# A minibinder against the endoribonuclease YbeY

The target is YbeY from Candidatus Liptonbacteria, a member of an enzyme family involved in ribosomal RNA maturation. The sequence used may represent one domain of the protein.

Target sequence: MVKIYSLEKKFVKFEKEAKKVVKDILDFLLVEKADLEVFFVSDQEIKKINWKYRKKEKPTNILSFSPPHDFPEHYLKENIGEVYLAPDFILKEGGSIKKLLAHGILHLLGFDHKKKEEAKKMEKKEEEIVVALGF

The site spans a sheet bearing Tyr5, Glu37, Phe39, Phe65, Glu82 and Tyr84, a neighbouring helix with Ile49 and Lys52, and a loop running from Pro68 to Lys77. The binder is a helical protein of 93 residues. Its first helix lies across the target's sheet and helix, while its second and third helices meet the loop.

Starting binder: MSKRRKLTEEEAEKKVKARILFRIKNGPDSSNESKRDYIKIIPPIEYYEYSLKELKILLERYEKWLKKVKDKELKKDVKEIIEELKEEIKERQ

The two are predicted to dock like this:
């Protein structure tokens, strides 16, 4: 189940396309059941979250959070987590909400880009998604 | 009104704001205090989206978790959620 939320009315225009894109990404990855929440937030809100998470007082394009392991909220083990996107920041930087959704979903599914080899694998999978779905 | 109803726009906005405030306060933290904050958001919003079977599984998991919780304040919140789940299950039967 994919739910998209907007903090501000100006972001609502992204919700329909984002929901389709997330479903297409999950289908491409053969993920049949995934509970995922996507939040469109302002630059100021994501800056505050980023400070607490990464100790950086600046906007970022995306943040993701996996669900806590010990919570009973595993509505049948399909919850992959939450993604926060700052559409104003993304678009100012010339970025793509679609590509960032692919990035965020891969991260929640256990891909990592901290080490060089892991980053290459994740980058390749991102490219496969982009090519297959025509982003 | 029943917790089974669809969220209004105002209630959905309140949920989004609560989730954002939670992440600003807690980040990825999973301490007992952060868990207390989190569970106040999740159960009230999600009940209407679960089947009866899923609610019964969730209740069983919360009851199991309660036995492991040592923090007095978290235990109190978990007991409240268990009672809410039991009421929701009763209403659907």
């Amino acid at each position: 189940m994919v739910k998209i939320y907007s903090l501000e009315k100006k972001f609502v225009k992204f919700e329909k396309e984002a929901k389709k894109v997330v479903k297409d990404i999950l289908d491409f990855l053969l993920v049949e059941k995934a509970d995922l929440e996507v939040f469109f937030v302002s630059d100021q809100e994501i800056k505050k979250i980023n400070w607490k998470y990464r100790k950086k007082e600046k906007p970022t394009n995306i943040l993701s959070f996996s669900p806590p392991h010990d919570f009973p909220e595993h509505y049948l083990k399909e919850n992959i987590g939450e993604v926060y996107l700052a559409p104003d920041f993304i678009l100012k930087e010339g970025g793509s909400i679609k590509k960032l959704l692919a990035h965020g979903i891969l991260h929640l599914l256990g891909f990592d880009h901290k080490k060089k080899e892991e980053a290459k694998k994740m980058e390749k999978k991102e490219e496969e998604i982009v090519v297959a779905l025509g982003f | 009104m029943s917790k089974r109803r669809k969220l209004t726009e105002e209630e959905a906005e309140k949920k989004v704001k609560a989730r954002i405030l939670f992440r600003i306060k807690n980040g990825p933290d999973s301490s007992n205090e952060s868990k207390r904050d989190y569970i106040k958001i999740i159960p009230p919003i999600e009940y209407y989206e679960y089947s009866l079977k899923e609610l019964k599984i969730l209740l069983e998991r919360y009851e199991k978790w309660l036995k492991k919780v040592k923090d007095k304040e978290l235990k109190k919140d978990v007991k409240e959620i268990i009672e809410e789940l039991k009421e929701e299950i009763k209403e659907r039967q």

All structures here are computed, and every verdict on binding is a prediction drawn from a modelled interface, not a measurement. Each round is compared with the parent sequence, the best design up to that point. Substitutions are always in the binder.

## Helix 1 and the edges of the site

Round 1 makes p.Lys25Ala, and the modelled interaction gets much weaker. Lys25 has a backbone hydrogen bond with target Lys52, whereas the alanine variant cannot be placed reliably on the target. Alanine retains the backbone atoms, so that contact does not explain the loss.

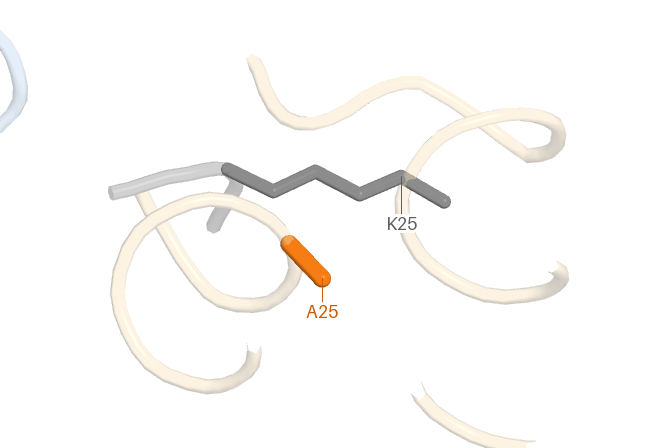
The p.Lys25Ala site, with the old side chain in gray and the new in orange; target residues, blue in these close-ups, are too distant to appear here. Dashes in these pictures mark polar contacts in a single prediction; the text goes by what most predictions agree on, which may be fewer bonds.

Round 2 combines p.Glu49Arg with p.Ile57Glu, giving a weaker modelled interaction. Glu49 lies against target Lys3 and forms a salt bridge with it, while Ile57 has no consistent partner. The variant has no dependable binding position. Turning an attractive charge pair into a repulsive one is a plausible cause, but the substitutions are not tested separately.

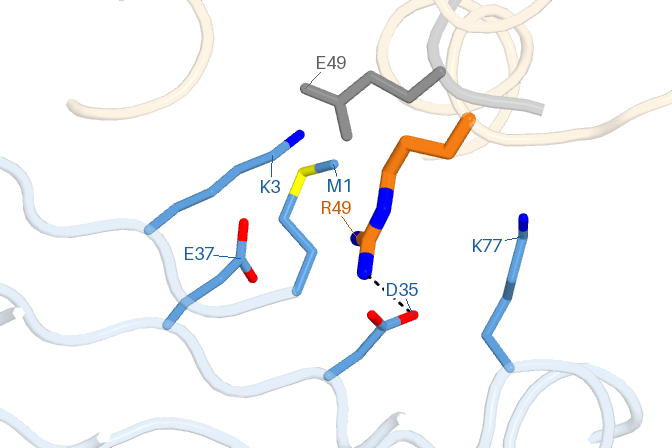
The p.Glu49Arg substitution near target Lys3, Glu37 and Lys77.

With p.Glu9Arg and p.Leu58Val in round 3, the modelled interaction gets stronger. Glu9 has no regular contact, but arginine hydrogen-bonds to the backbone of target Ser6 and Leu7 and rests against target Val12. Valine at 58 gives up leucine's contact with target Pro72, and binder Arg19 now reaches target Tyr84. Arginine's length and hydrogen-bond donors may account for the gain, though neither change is isolated. Both enter the parent sequence.

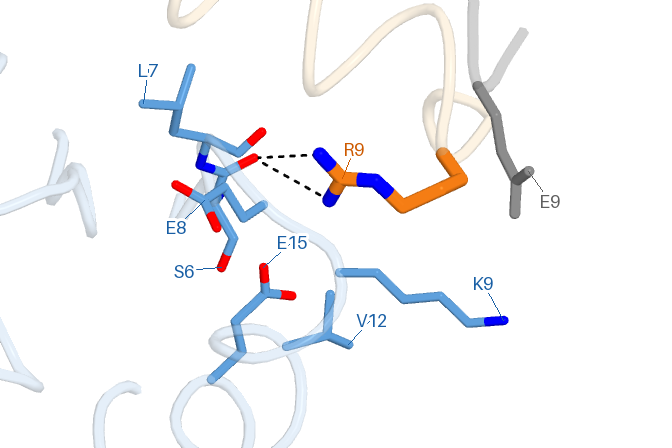
The p.Glu9Arg substitution beside target Ser6, Leu7 and Val12.

Round 4 introduces p.Ile24Pro, and the modelled interaction weakens sharply. Ile24 fits against Lys48 and Ile49 on the target helix; with proline, no convincing complex emerges. Proline lacks the amide hydrogen that a helix needs, so it probably distorts helix 1 as well as removing a hydrophobic contact.

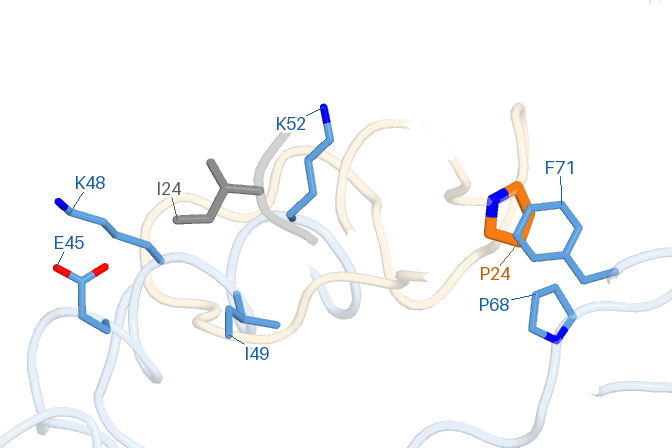
The p.Ile24Pro variant, laid onto the parent's pose near target Lys48, Ile49 and Lys52.

## The aromatic contacts and the sheet face

In round 5, p.Trp65Phe strengthens the modelled interaction. Tryptophan on helix 3 covers target Phe71 and Pro72 and hydrogen-bonds to the backbone of target Asp70. Phenylalanine keeps only the two nonpolar contacts. Meanwhile, binder Tyr38 gains target His74, Ile39 gains target Pro72 and Lys15 hydrogen-bonds to target Tyr5, although Arg19 leaves target Tyr84. The smaller ring may let helix 2 settle closer to the loop. Phe65 joins the parent sequence.

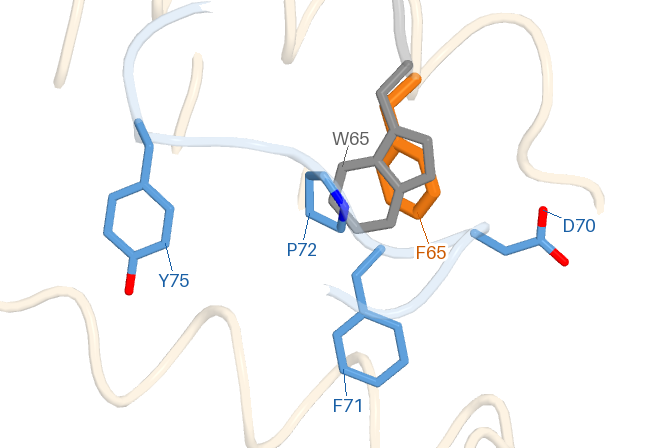
The p.Trp65Phe substitution against target Asp70, Phe71 and Pro72.

Round 6 pairs p.Val16Ala with p.Arg19Phe, and the modelled interaction gets weaker. Alanine still touches target Tyr5, Leu7 and Phe39 but loses target Ser6. Phenylalanine keeps arginine's contact with target Phe39, but forfeits salt bridges to target Glu37 and Glu82 and a hydrogen bond to target Tyr75. Leaving those acids without their partner looks costly, although the smaller residue at 16 may share the responsibility.

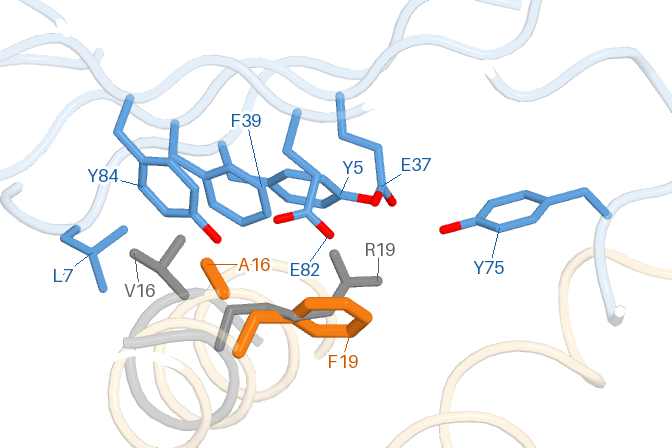
The p.Val16Ala and p.Arg19Phe substitutions over target Tyr5, Leu7, Glu37, Phe39 and Glu82.

A weaker modelled interaction also follows p.Tyr38Arg in round 7. Tyr38, on helix 2, sits against target Phe71 and His74, whereas arginine finds no lasting partner. Hydrogen bonds to target Lys52 and Tyr53 also rearrange around the end of helix 1. A flexible, charged chain seems a poor replacement for tyrosine between these rings.

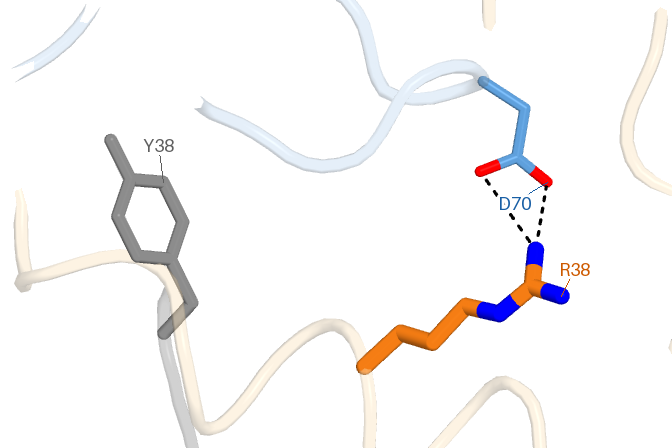
The p.Tyr38Arg substitution near target Asp70, with the parent binder laid onto the new pose.

Round 8 tries p.Tyr38Phe, which makes the modelled interaction far weaker. Only the hydroxyl is removed, yet the binder no longer docks reliably. Together with round 7, this suggests that the position needs both tyrosine's ring and its polar tip. The parent's contacts with target Phe71 and His74 do not explain why the hydroxyl should matter so much.

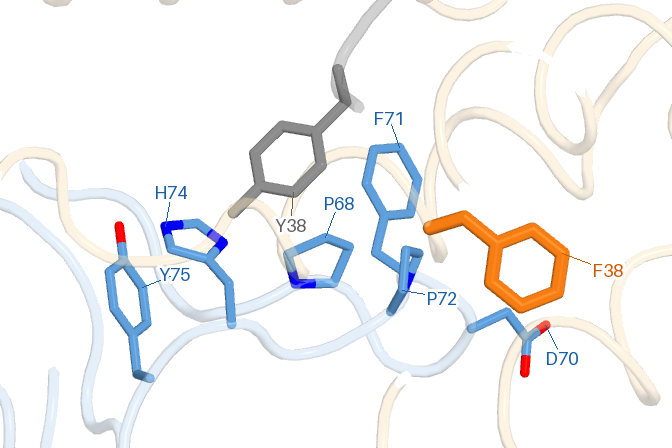
The p.Tyr38Phe variant, laid onto the parent's pose beside target Phe71, Pro72 and His74.

## Helix 1 and the N-terminal loop

Round 9, p.Arg23Leu, leaves the modelled interaction essentially unchanged. Arg23 lies against target Ile49, Tyr53, Phe65 and Tyr84, with a hydrogen bond to that Tyr53 and a salt bridge to target Glu82. Leucine preserves the packing but neither polar bond. Filling this hydrophobic patch therefore seems to matter more than carrying a charge. The parent sequence keeps arginine.

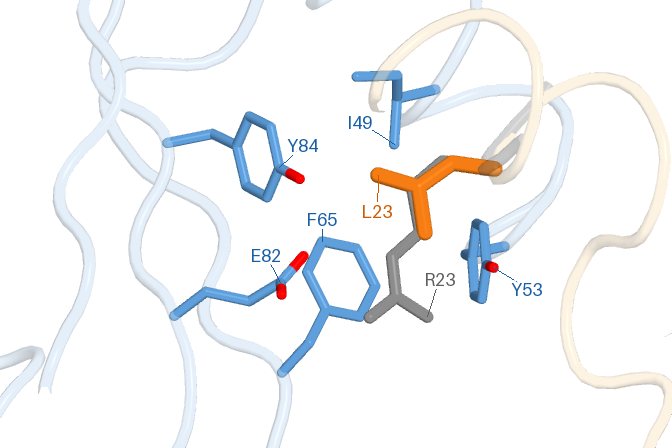
The p.Arg23Leu substitution among target Ile49, Tyr53, Phe65, Glu82 and Tyr84.

After p.Arg4Tyr in round 10, the modelled interaction is about as strong as before. Arg4, in the binder's N-terminal loop, touches target Met1, while tyrosine has no stable contact. Binder Lys15 also loses its hydrogen bond to target Tyr5. Neither contact appears essential, and the substitution is not carried forward.

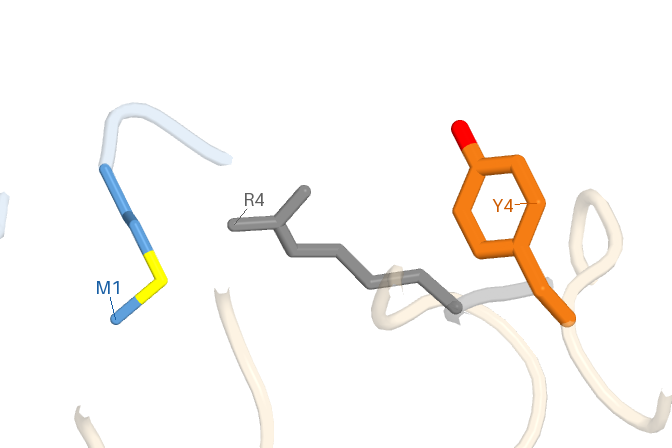
The p.Arg4Tyr substitution near target Met1.

## Around the target's loop and helix

Round 11 brings p.Glu13Ala together with p.Arg61His, and the modelled interaction becomes much weaker. Glu13 only grazes target Ser6 and Leu7, and alanine loses even that. Arg61, on helix 3, packs against target Glu73 and Leu76, forms a salt bridge with the glutamate, and hydrogen-bonds to the backbone of target Tyr75 and Leu76. The shorter, mostly neutral histidine merely touches target Tyr75. Losing this network is the likelier cause, but the paired change leaves that unproven.

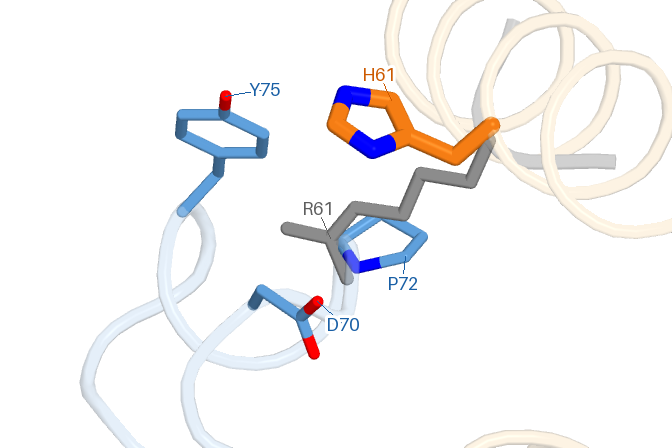
The p.Arg61His substitution near target Asp70, Pro72 and Tyr75, with the parent binder laid onto the new pose.

In round 12, p.Phe65Lys greatly weakens the modelled interaction. Lysine trades the ring's contacts with target Phe71 and Pro72 for a salt bridge to target Asp70. The binder shifts, separating its Ile20 from target Leu7 and its Arg23 from target Ile49. Across tryptophan, phenylalanine and lysine, a well-fitting aromatic ring appears more valuable here than a polar bond to that aspartate.

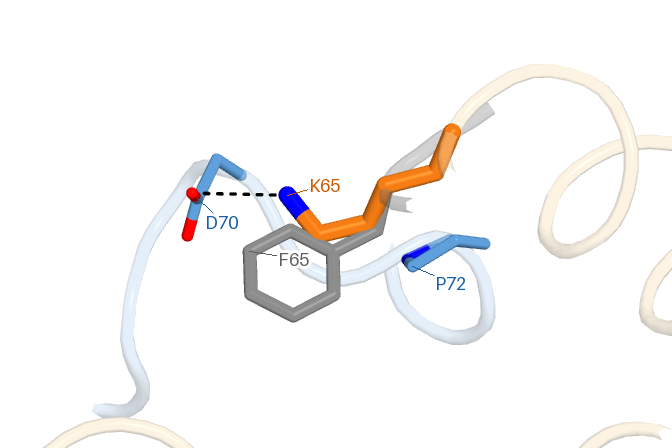
The p.Phe65Lys substitution near target Asp70 and Pro72, with the parent binder laid onto the new pose.

Round 13 makes p.Gly27Ala, and the modelled interaction is far weaker. Gly27, in the loop after helix 1, has a backbone hydrogen bond with target Tyr53. Alanine instead presses against target Lys52 and Tyr53, and the binder moves. Some contacts form elsewhere, but binder Arg23 loses target Ile49 and Tyr84. The turn probably needs glycine's small size or backbone freedom.

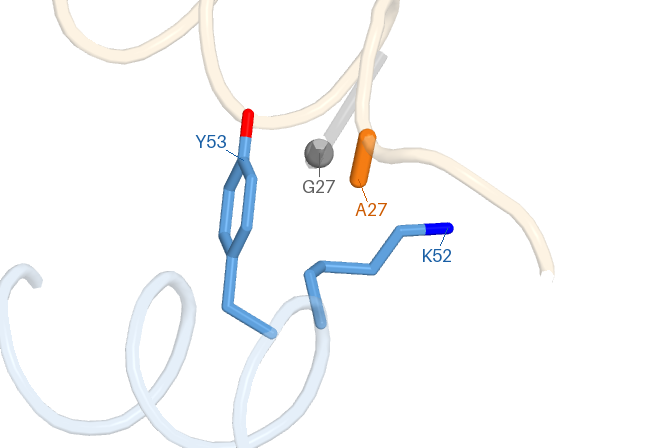
The p.Gly27Ala substitution beside target Lys52 and Tyr53.

With p.Lys35Met in round 14, the modelled interaction gets weaker. Lys35, on helix 2, lies along target Asp70 and Phe71; methionine keeps the phenylalanine and swaps the aspartate for target Pro68. Helix 1 gains some packing, but binder Lys15 loses its bonds to target Tyr5 and Glu37, and Arg23 its hydrogen bond to target Tyr53. A positive charge may suit the nearby aspartate, even though the parent shows no salt bridge there.

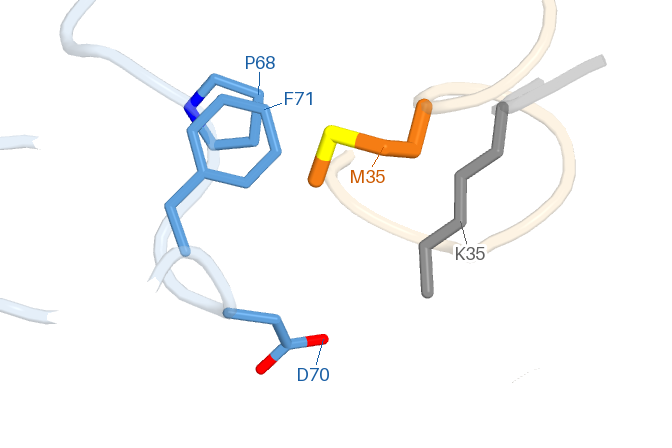
The p.Lys35Met substitution near target Pro68, Asp70 and Phe71.

Round 15 combines p.Arg23Glu and p.Gly27Trp, and the modelled interaction weakens drastically. No trustworthy complex remains. Glutamate would put a negative charge in a hydrophobic patch beside target Glu82, arginine's former partner. Tryptophan would crowd the turn by target Tyr53, where even alanine is poorly tolerated. Either change could be responsible.

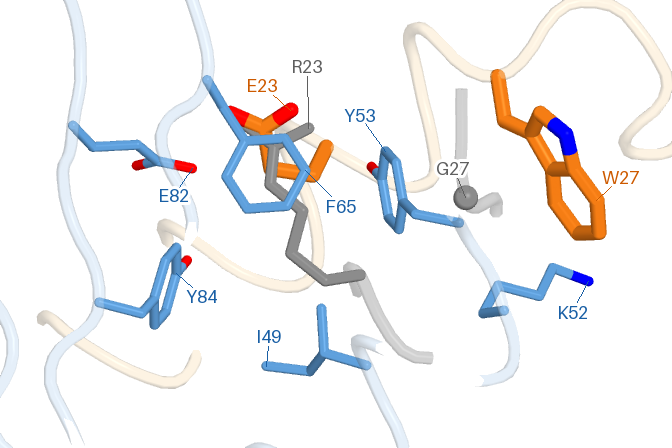
The p.Arg23Glu and p.Gly27Trp variant, laid onto the parent's pose near target Lys52, Tyr53, Phe65 and Glu82.

## Helices 2 and 3

Round 16 introduces p.Pro43Met, and the modelled interaction gets much stronger. Pro43 has no persistent contact, and methionine only brushes target Glu73, too little to explain the gain. Elsewhere, binder Arg9 gains target Lys9, Arg19 regains target Tyr84 and Ile24 gains target Ile49. Binder Arg23 loses target Tyr53, and Lys15 its hydrogen bond to target Tyr5. Removing a proline may relax helix 2 and improve how the whole binder sits. Met43 enters the parent sequence.

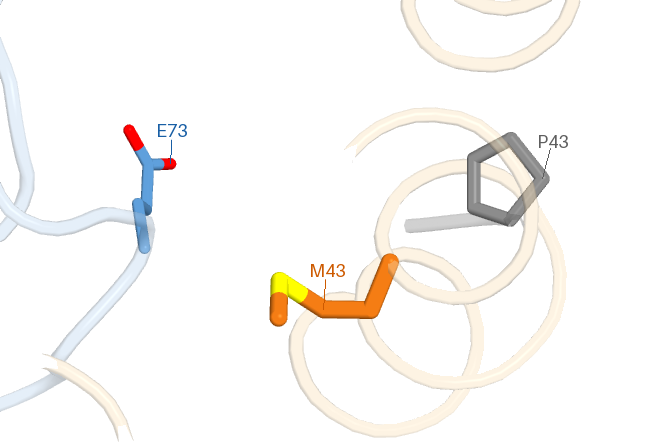
The p.Pro43Met substitution near target Glu73, with the parent binder laid onto the new pose.

In round 17, p.Tyr62Leu makes no appreciable difference to the modelled interaction. Tyr62, on helix 3, touches target Phe71 and Pro72 and hydrogen-bonds to the proline's backbone. Leucine keeps only the packing against the proline, which apparently suffices. The parent sequence retains tyrosine.

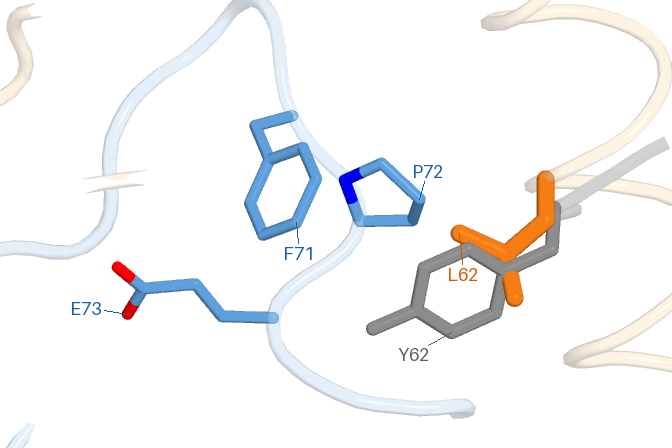
The p.Tyr62Leu substitution beside target Phe71, Pro72 and Glu73.

## The interface as a whole

The best design comes from round 16 and carries p.Glu9Arg, p.Pro43Met, p.Leu58Val and p.Trp65Phe. Its interface is confidently predicted, and its modelled interaction is much stronger than the starting binder's.

Final binder: MSKRRKLTREEAEKKVKARILFRIKNGPDSSNESKRDYIKIIMPIEYYEYSLKELKIVLERYEKFLKKVKDKELKKDVKEIIEELKEEIKERQ

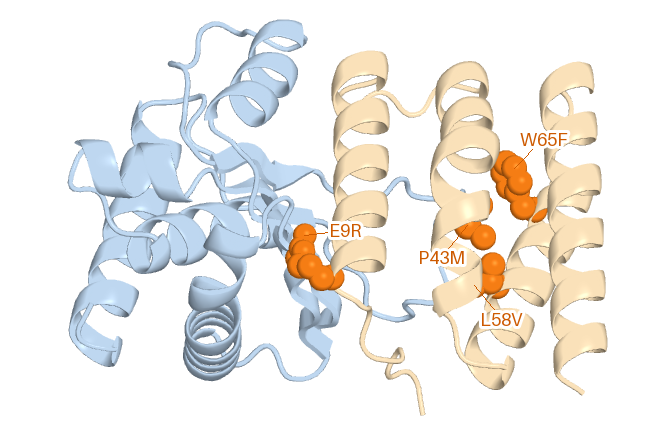
The final complex, with the target in pale blue, the binder in pale orange and side chains that differ from the start as orange spheres.

Along binder helix 1, the predictions favor hydrophobic packing bordered by positive charges. Val16, Ile20 and Ile24 cover a strip from target Tyr5 and Phe39 to target Ile49. Binder Lys15 pairs with target Glu37, and Arg19 with target Glu37 and Glu82. Position 23 accepts arginine or leucine against target Ile49, Phe65 and Tyr84. Arg9, introduced alongside Val58, extends the interface to the backbone of target Ser6 and Leu7.

At the target's Phe71 and Pro72, the predictions favor phenylalanine at binder position 65, tyrosine at 38, and either tyrosine or leucine at 62. Binder Tyr38 hydrogen-bonds to the backbone of target Glu73 in the final model, which may be why its hydroxyl matters. Binder Arg61 holds the loop's backbone from target His74 to Leu76, and lysine does better than methionine at 35.

The predictions also favor keeping binder Lys25, Gly27 and probably Glu49, and placing methionine at 43. They argue against proline at helical positions 24 and 43, any added bulk at 27, and charged replacements for the rings that meet the target's loop.